The target was a bacterial DUF3718 domain-containing protein.

Target sequence: MKIQHAFAALTLGCLSLGATAAMSPDVENKLIAVCKTGLSDSQVQFLSTMKEHRINETRVFPRLVCNGETFYDFAVSNGSNRTAERIARYLPGKVTIKDLAMNHADEMLYVEFDK

Starting binder, a nanobody (both chains numbered sequentially): QVQLVESGGGLVQAGGSLRLSCAVSGRGLRPLATGWFRQAPGKEREFVATITASGKIKLYADSVKGRFTISRDTAKNMVFLQMNSLKIEDTALYYCAVAVGPRGPHYTDPEDYDYWGQGTQVTVSS

The two are predicted to dock like this:
Amino acid sequence: MKIQHAFAALTLGCLSLGATAAMSPDVENKLIAVCKTGLSDSQVQFLSTMKEHRINETRVFPRLVCNGETFYDFAVSNGSNRTAERIARYLPGKVTIKDLAMNHADEMLYVEFDK
Amino acid sequence: QVQLVESGGGLVQAGGSLRLSCAVSGRGLRPLATGWFRQAPGKEREFVATITASGKIKLYADSVKGRFTISRDTAKNMVFLQMNSLKIEDTALYYCAVAVGPRGPHYTDPEDYDYWGQGTQVTVSS
């Protein structure tokens, strides 16, 4: 009785593993603002944006994808080399177990926006 | 569902050239980087070259700089490795790999990559 009910409840409660968590509009807007700091090499814009939105750089920078590019690559691609250097400080270096620090949240943070 | 298919391997004389191709496909796949690695018998898989999704950032192992060129054709979802001035020590099974998860700027370790092809053999003779 208990075992069969537990199995049935677990089966019925097991939704698709493919479900994607929706990002709130407020979080999305913050991440877009972060991405946009990669469009210019302005250190003032970079620092003020992170402060204004209380960005956790260690958690966000490795996971953020701006218009199909990682945040670091996006900054480099747009000629923001000093900004890219700042971003790199928060990325794992040559880490063989990198997923231990980045396995929370379970996904990359994708945003799309007009430049 | 993800498929990485390498081609272009073969037998070539030292000093010769080969061009490897990696065709990348998969539903929902969002590559952040594509890399080439190689493995000779009895050795660990070693980094050769990597290219980012934008194509603007390329990294090479020191042993192949100036001889190998990585490139991509975004419209065809293909990545290429042009190998010139081939040496006997370039003999190996060459793998392409794709990274889709969190990582640093390096992409130089096999553990940075999430999907792997079956490999194509390159043999450099005499």

All the structures and binding effects described here were predicted by computation, and none was measured.

## Round 1: L32S and P105K

The binder's L32, in CDR1, rested against target V65 and T70, while its P105, in CDR3, lay against target Y72 and L91. With both replaced, binding was predicted to be far poorer. The variant could not be placed reliably on the target, and the starting design remained the running best. Both replacements put polar side chains against largely nonpolar surfaces, a plausible cost, although their effects could not be separated.

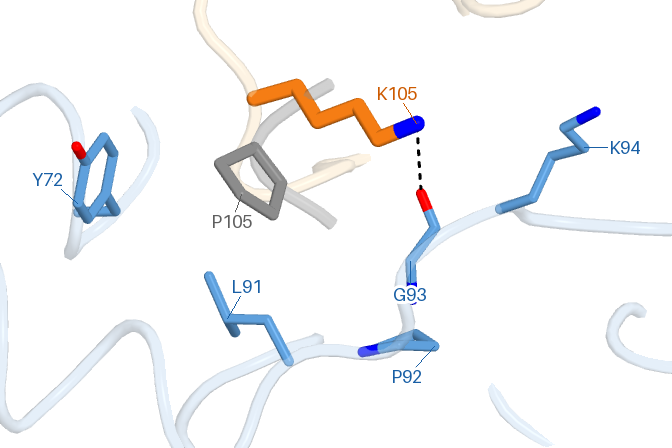
Binder replacement P105K near target Y72, L91 and P92, with the old side chain gray, the new one orange and target residues blue. These views use one predicted model apiece and draw its polar contacts as dashes; the text counts only contacts that most of the models share.

## Round 2: G101V

The binder's G101, in CDR3, only grazed target M108. With G101V, predicted binding weakened, and the replacement was dropped. Valine reached target H104 and A105, and binder P102 picked up target T70, so the added contacts did not explain the loss. Glycine allows backbone angles that other residues find costly, and the loop may have needed that freedom.

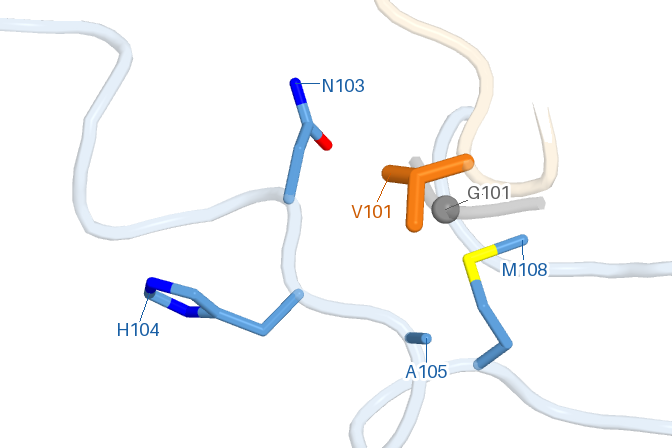
Binder replacement G101V near target H104, A105 and M108.

## Round 3: H106T

The binder's H106, also in CDR3, had no lasting contact with the target. The computed takeaway for H106T was that binding deteriorated, so histidine stayed. Threonine made no lasting contact either, leaving no explanation at the interface. Histidine may have helped shape the loop from within.

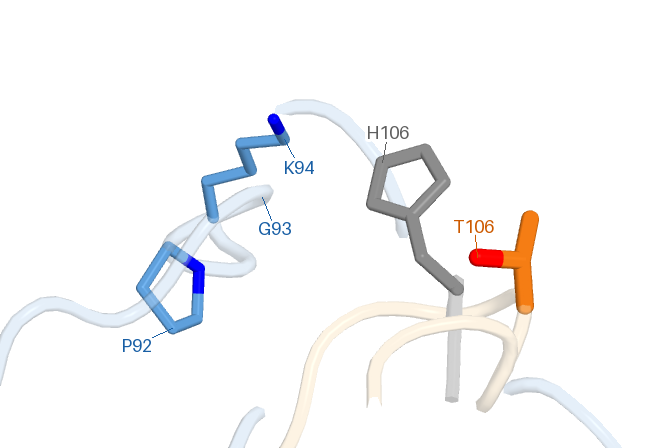
Binder replacement H106T near target P92, G93 and K94.

## Round 4: G104F and E111K

In the binder's CDR3, G104 brushed target L91 and P92, and E111 brushed target K98. Predicted affinity after G104F and E111K stood below that of the running best, and neither was kept. No trustworthy binding arrangement emerged. A phenyl ring might have crowded the loop, or the new lysine might have been repelled by target K98, but the pairing left the cause open.

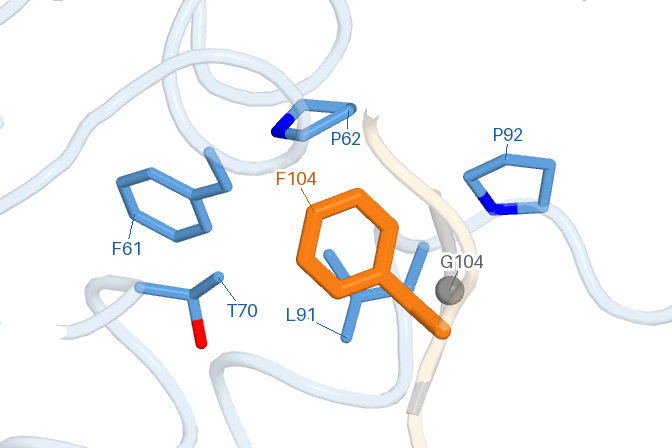
Binder replacement G104F near target P62, L91 and P92.

## Round 5: P102I

The binder's P102, in CDR3, sat against target P62 and M108. With P102I, the nanobody was expected to bind more tightly, and this design became the running best. Isoleucine kept both partners and added target R63, T70 and L91. Its branched hydrocarbon side chain extends farther than proline's ring, and it probably filled this partly nonpolar patch more completely.

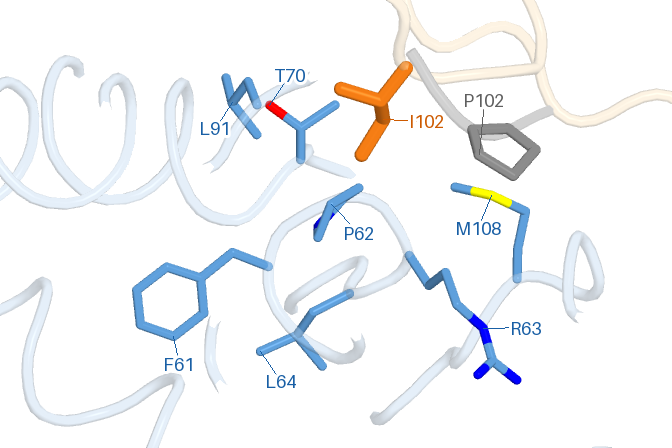
Binder replacement P102I near target P62, R63, T70, L91 and M108.

## Round 6: Y107K

The binder's Y107, in CDR3, had hydrogen-bonded to target D73 in the starting design, but in the running best it only skimmed target T70 and D73. Once Y107K was made, binding was likely to be better, and the replacement was carried forward.

Lysine formed a salt bridge with D73, an acidic residue on a target helix. The binder also shifted, giving its R103 a second salt bridge to D73 and bringing its P105 against target A88. Binder I102 gained target P92 while leaving T70, L91 and M108. Pairing the exposed acid with positive charges probably outweighed that lost packing.

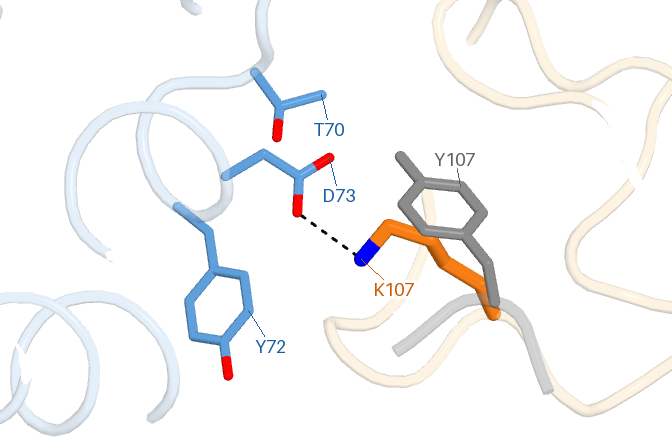
Binder replacement Y107K near target T70, Y72 and D73.

## Round 7: L32M

The binder's L32 still leaned on target V65 and T70. With L32M, modelled binding weakened sharply, so leucine was retained. Methionine touched the same residues, but the binder moved. Its I102 traded target P92 for T70 and M108, its R103 lost the salt bridge to target D73, and its P105 left target A88. Being nonpolar was apparently not enough here, and leucine's branched shape may have helped seat the whole binder.

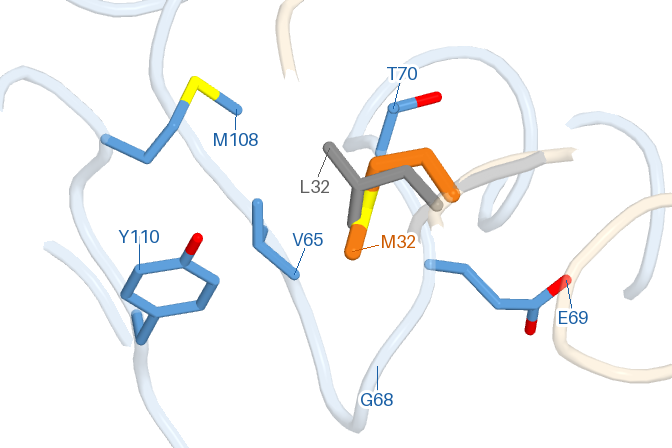
Binder replacement L32M near target V65, T70 and M108.

## Round 8: G104L and K107S

The binder's G104 lightly touched target L91 and P92, and its K107 was salt-bridged to target D73. For G104L with K107S, the prediction was that binding deteriorated, and both were discarded. Leucine reached target G93, K94 and I97, but serine had no persistent partner, and binder P105 lost target A88. The missing salt bridge was a likely cost, though replacing the glycine could also have contributed.

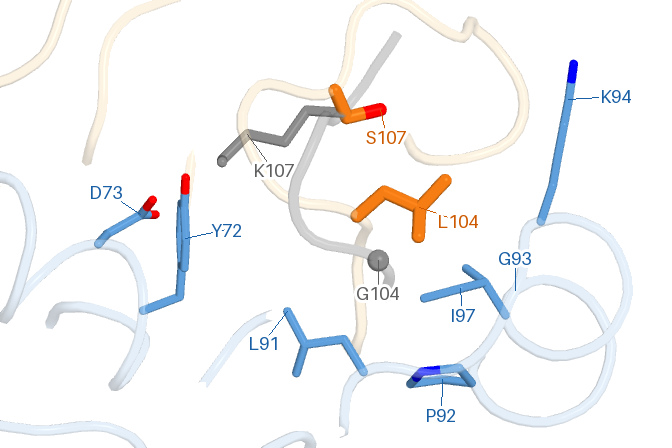
Binder replacements G104L and K107S near target D73, G93, K94 and I97.

## Round 9: S54Y and E111G

The binder's S54, in CDR2, lay against target E69 and hydrogen-bonded to it, while its E111 now rested on target V95. Computed affinity after S54Y and E111G stood about level with that of the running best, which stayed unchanged. Tyrosine lost the hydrogen bond but covered target G68 and E69, and glycine merely grazed target V95 and L100. Either both positions were tolerant, or a gain at one offset a loss at the other.

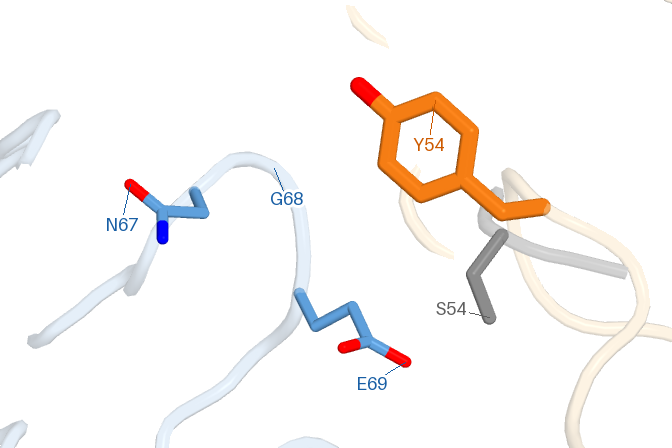
Binder replacement S54Y near target N67, G68 and E69.

## Round 10: T52S and I57V

In the binder's CDR2, T52 made only glancing contact with target D73, while I57 lay along target D73, V76 and S77. With T52S and I57V, the nanobody was expected to bind more tightly, and the pair entered the running best. Serine settled against D73, and valine kept all of isoleucine's partners. Each replacement removed one carbon, which may have let CDR2 fit the target helix more snugly. Neither was tested alone, so the credit belonged to the pair.

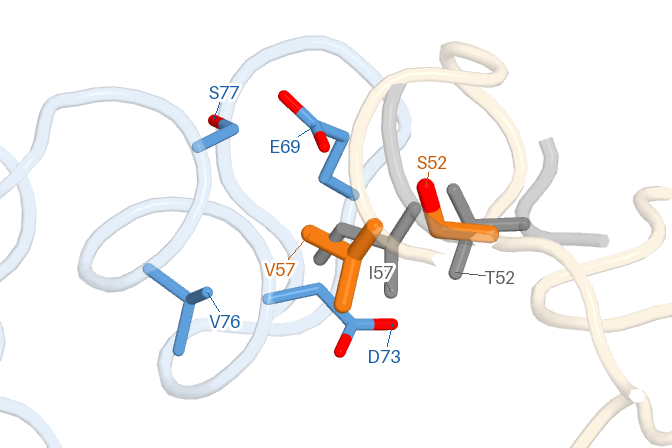
Binder replacements I57V and T52S near target E69, D73, V76 and S77.

## Round 11: V57H and P105W

The binder's V57 contacted target D73, V76 and S77, and its P105 nestled against target Y72, A88 and L91. With V57H and P105W in place, binding was likely to be much poorer, and both were rejected. The prediction gave no dependable placement for the binder. Two compact side chains had become bulky aromatic ones, so crowding at either site was a reasonable suspicion.

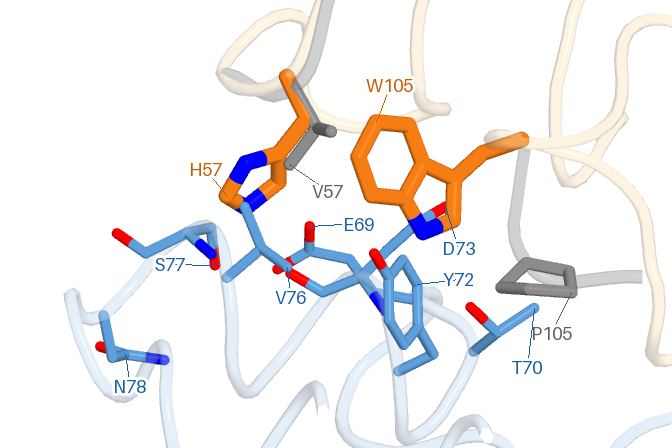
Binder replacements P105W and V57H, with the variant laid onto the earlier design's pose, near target Y72, D73, V76 and S77.

## Round 12: D114I

The binder's D114, late in CDR3, just brushed target L100. With D114I, predicted binding weakened greatly, so aspartate stayed. Isoleucine found no stable contact, and the binder shifted, pulling its I102 away from target R63 and P92 and breaking the salt bridge between its R103 and target D73. Since these losses occurred elsewhere in the loop, the aspartate may have supported the conformation of CDR3.

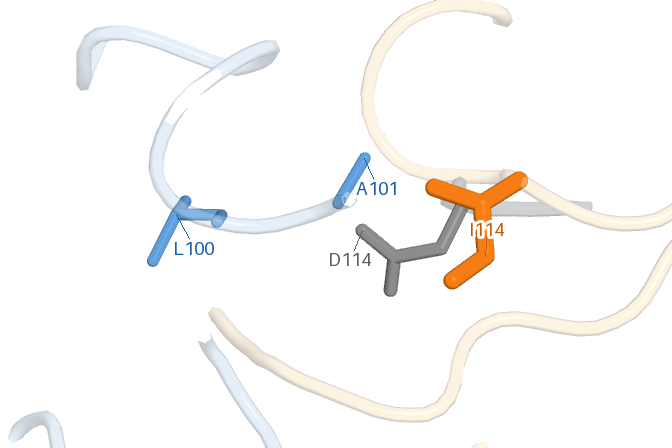
Binder replacement D114I near target L100 and A101.

## Round 13: L32D

The binder's L32 covered target V65, on a strand, and T70, in a loop. The modelled takeaway for L32D was that binding deteriorated severely, and the running best was unchanged. No credible complex was obtained. Burying a carboxylate against valine would strip away its water without supplying a countercharge. Together with the methionine result, this suggested that the site needed both leucine's nonpolar character and its shape.

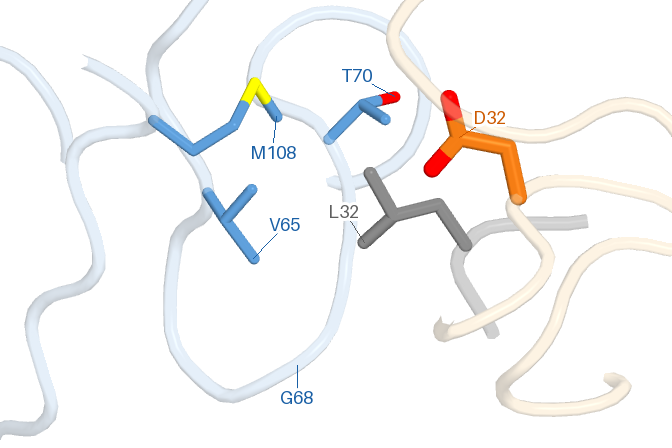
Binder replacement L32D near target V65, G68 and T70.

## Round 14: P105T

The ring of binder P105 sat against target Y72, A88 and L91. Predicted affinity after P105T stood below that of the running best, so proline was kept. Threonine retained those partners, but binder I102 lost target P62, R63 and P92 and gained only T70. Proline restricts the backbone and may have held the neighboring residues in position, a role that lysine and tryptophan could not have filled either.

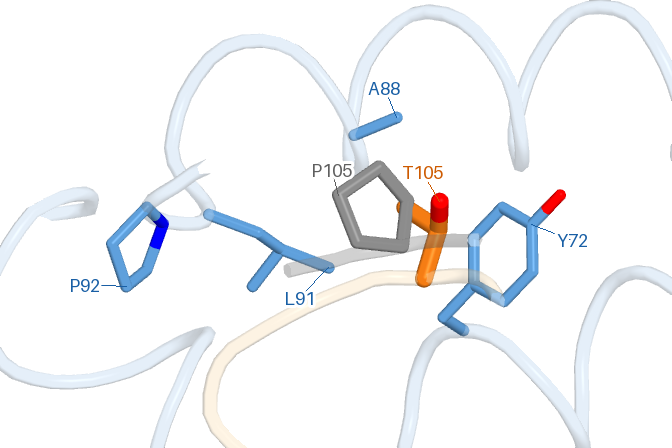
Binder replacement P105T near target Y72, A88 and L91.

## Round 15: G101A

The binder's G101 had only a faint contact with target M108. With G101A, the nanobody was expected to bind less tightly, and glycine remained. Alanine met target N103 and H104, and binder V100 reached target A105. However, binder I102 swapped target P92 for T70 and M108, and binder R103 lost its salt bridge to target D73. As with valine, a side chain here seemed to disturb the loop, even one as small as a methyl group.

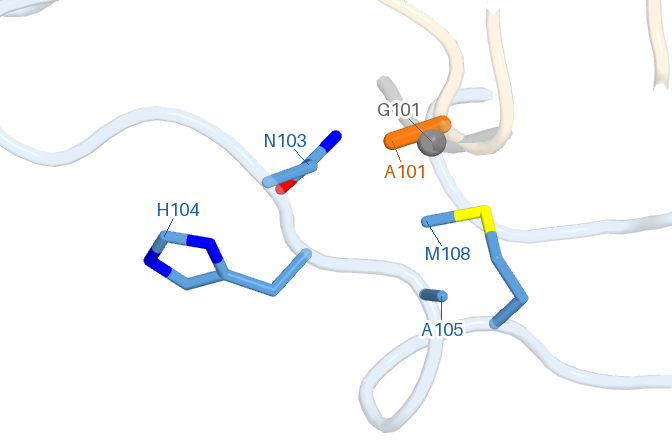
Binder replacement G101A near target N103, H104, A105 and M108.

## Round 16: G104M

The binder's G104 passed lightly over target P92 and V95. Once G104M was made, binding was likely to be poorer, and it was not adopted. Methionine did no more than graze P92. Binder I102 moved from target P92 to M108, binder R103 parted from target D73, and binder P105 left target A88. This isolated replacement suggested that the loop needed glycine's flexibility or small size, consistent with the earlier variants carrying phenylalanine and leucine.

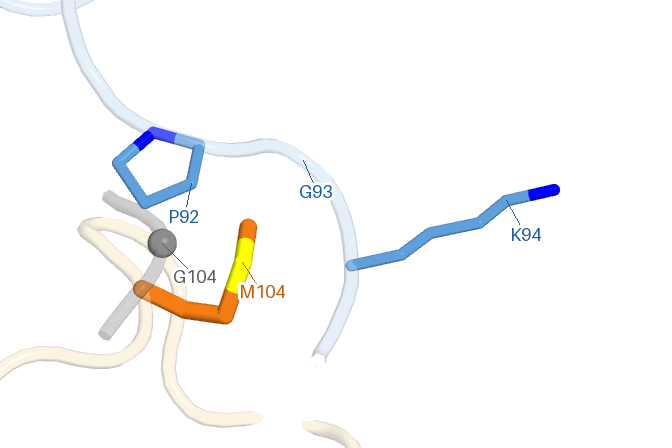
Binder replacement G104M near target P92, G93 and K94.

## Round 17: S54A

The binder's S54 touched target E69 and formed a hydrogen bond with it. With S54A, predicted binding held roughly steady, and the running best kept its serine. Alanine stayed against E69 and hydrogen-bonded to it through the backbone. As the binder shifted, its S52 and the backbones of its A53 and G55 also bonded to E69. These gains may have balanced the loss of contacts between binder L32 and target V65, binder I102 and target P92, and binder R103 and target D73.

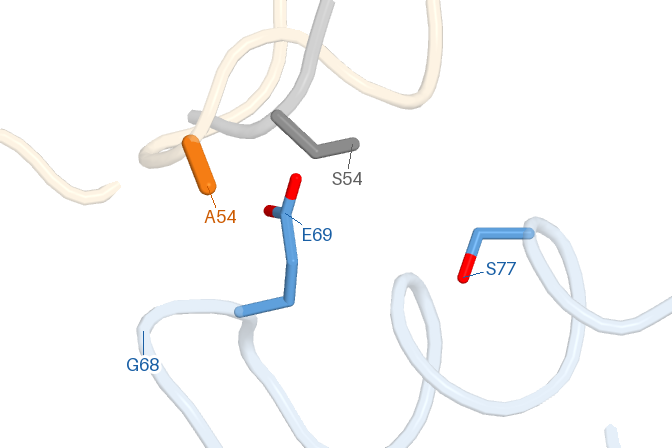
Binder replacement S54A near target G68, E69 and S77.

## Round 18: L32M

L32M was tried again, now in a binder carrying T52S and I57V, where L32 still lay against target V65 and T70. The computed takeaway was that binding deteriorated steeply, and leucine stayed. Methionine preserved the local contacts, but binder I102 exchanged target R63 and P92 for T70, and binder R103 lost its bridge to target D73. The repeat strengthened the inference that the shape of this CDR1 side chain influenced how CDR3 met the target.

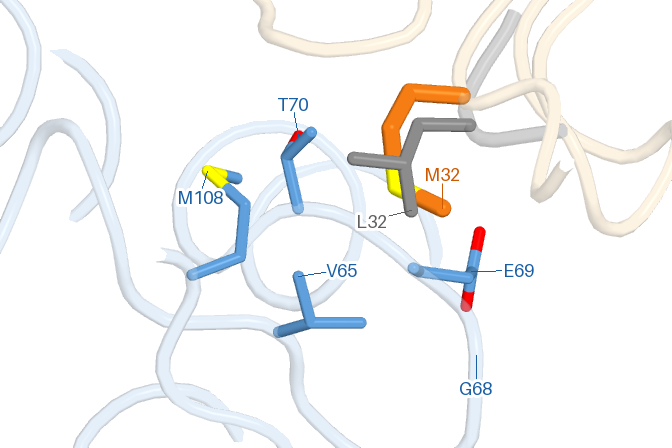
Binder replacement L32M near target V65, T70 and M108.

## What the predictions favored

The best design overall came from round 10 and carried T52S, I57V, P102I and Y107K. It was predicted to bind far better than the starting nanobody, with a confidently modelled interface.

Its sequence was: QVQLVESGGGLVQAGGSLRLSCAVSGRGLRPLATGWFRQAPGKEREFVATISASGKVKLYADSVKGRFTISRDTAKNMVFLQMNSLKIEDTALYYCAVAVGIRGPHKTDPEDYDYWGQGTQVTVSS

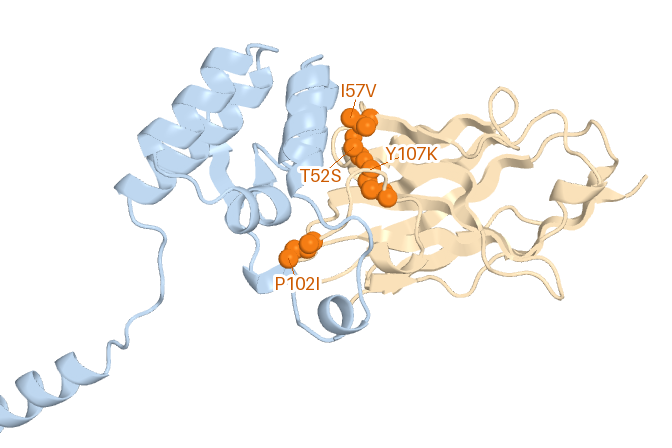
The whole final complex, with the target pale blue, the binder pale orange and the side chains that differ from the start as orange spheres.

The predictions favored positive charge facing target D73, supplied by binder K107 and R103. Nonpolar packing accompanied those salt bridges: binder L32 against target V65 and T70, binder I102 against target P62, R63 and P92, and binder P105 against target Y72, A88 and L91. Shape appeared to matter, since methionine at binder position 32 and threonine at 105 kept their local contacts yet weakened predicted binding.

In CDR2, the models preferred the smaller S52 and V57 together against the target helix bearing D73, V76 and S77. Binder position 54 was more forgiving, with either serine or alanine engaging target E69. Binder R30 and K56 touched target Y110 and S77, respectively, but were never varied, and K56 lay near the like charge of target K115.

The predictions argued against making binder position 32 polar or charged, introducing bulky rings at 57 and 105 together, or adding side chains at G101 and G104. They also favored keeping binder H106 and D114, which had little or no contact with the target but may have helped CDR3 hold its shape.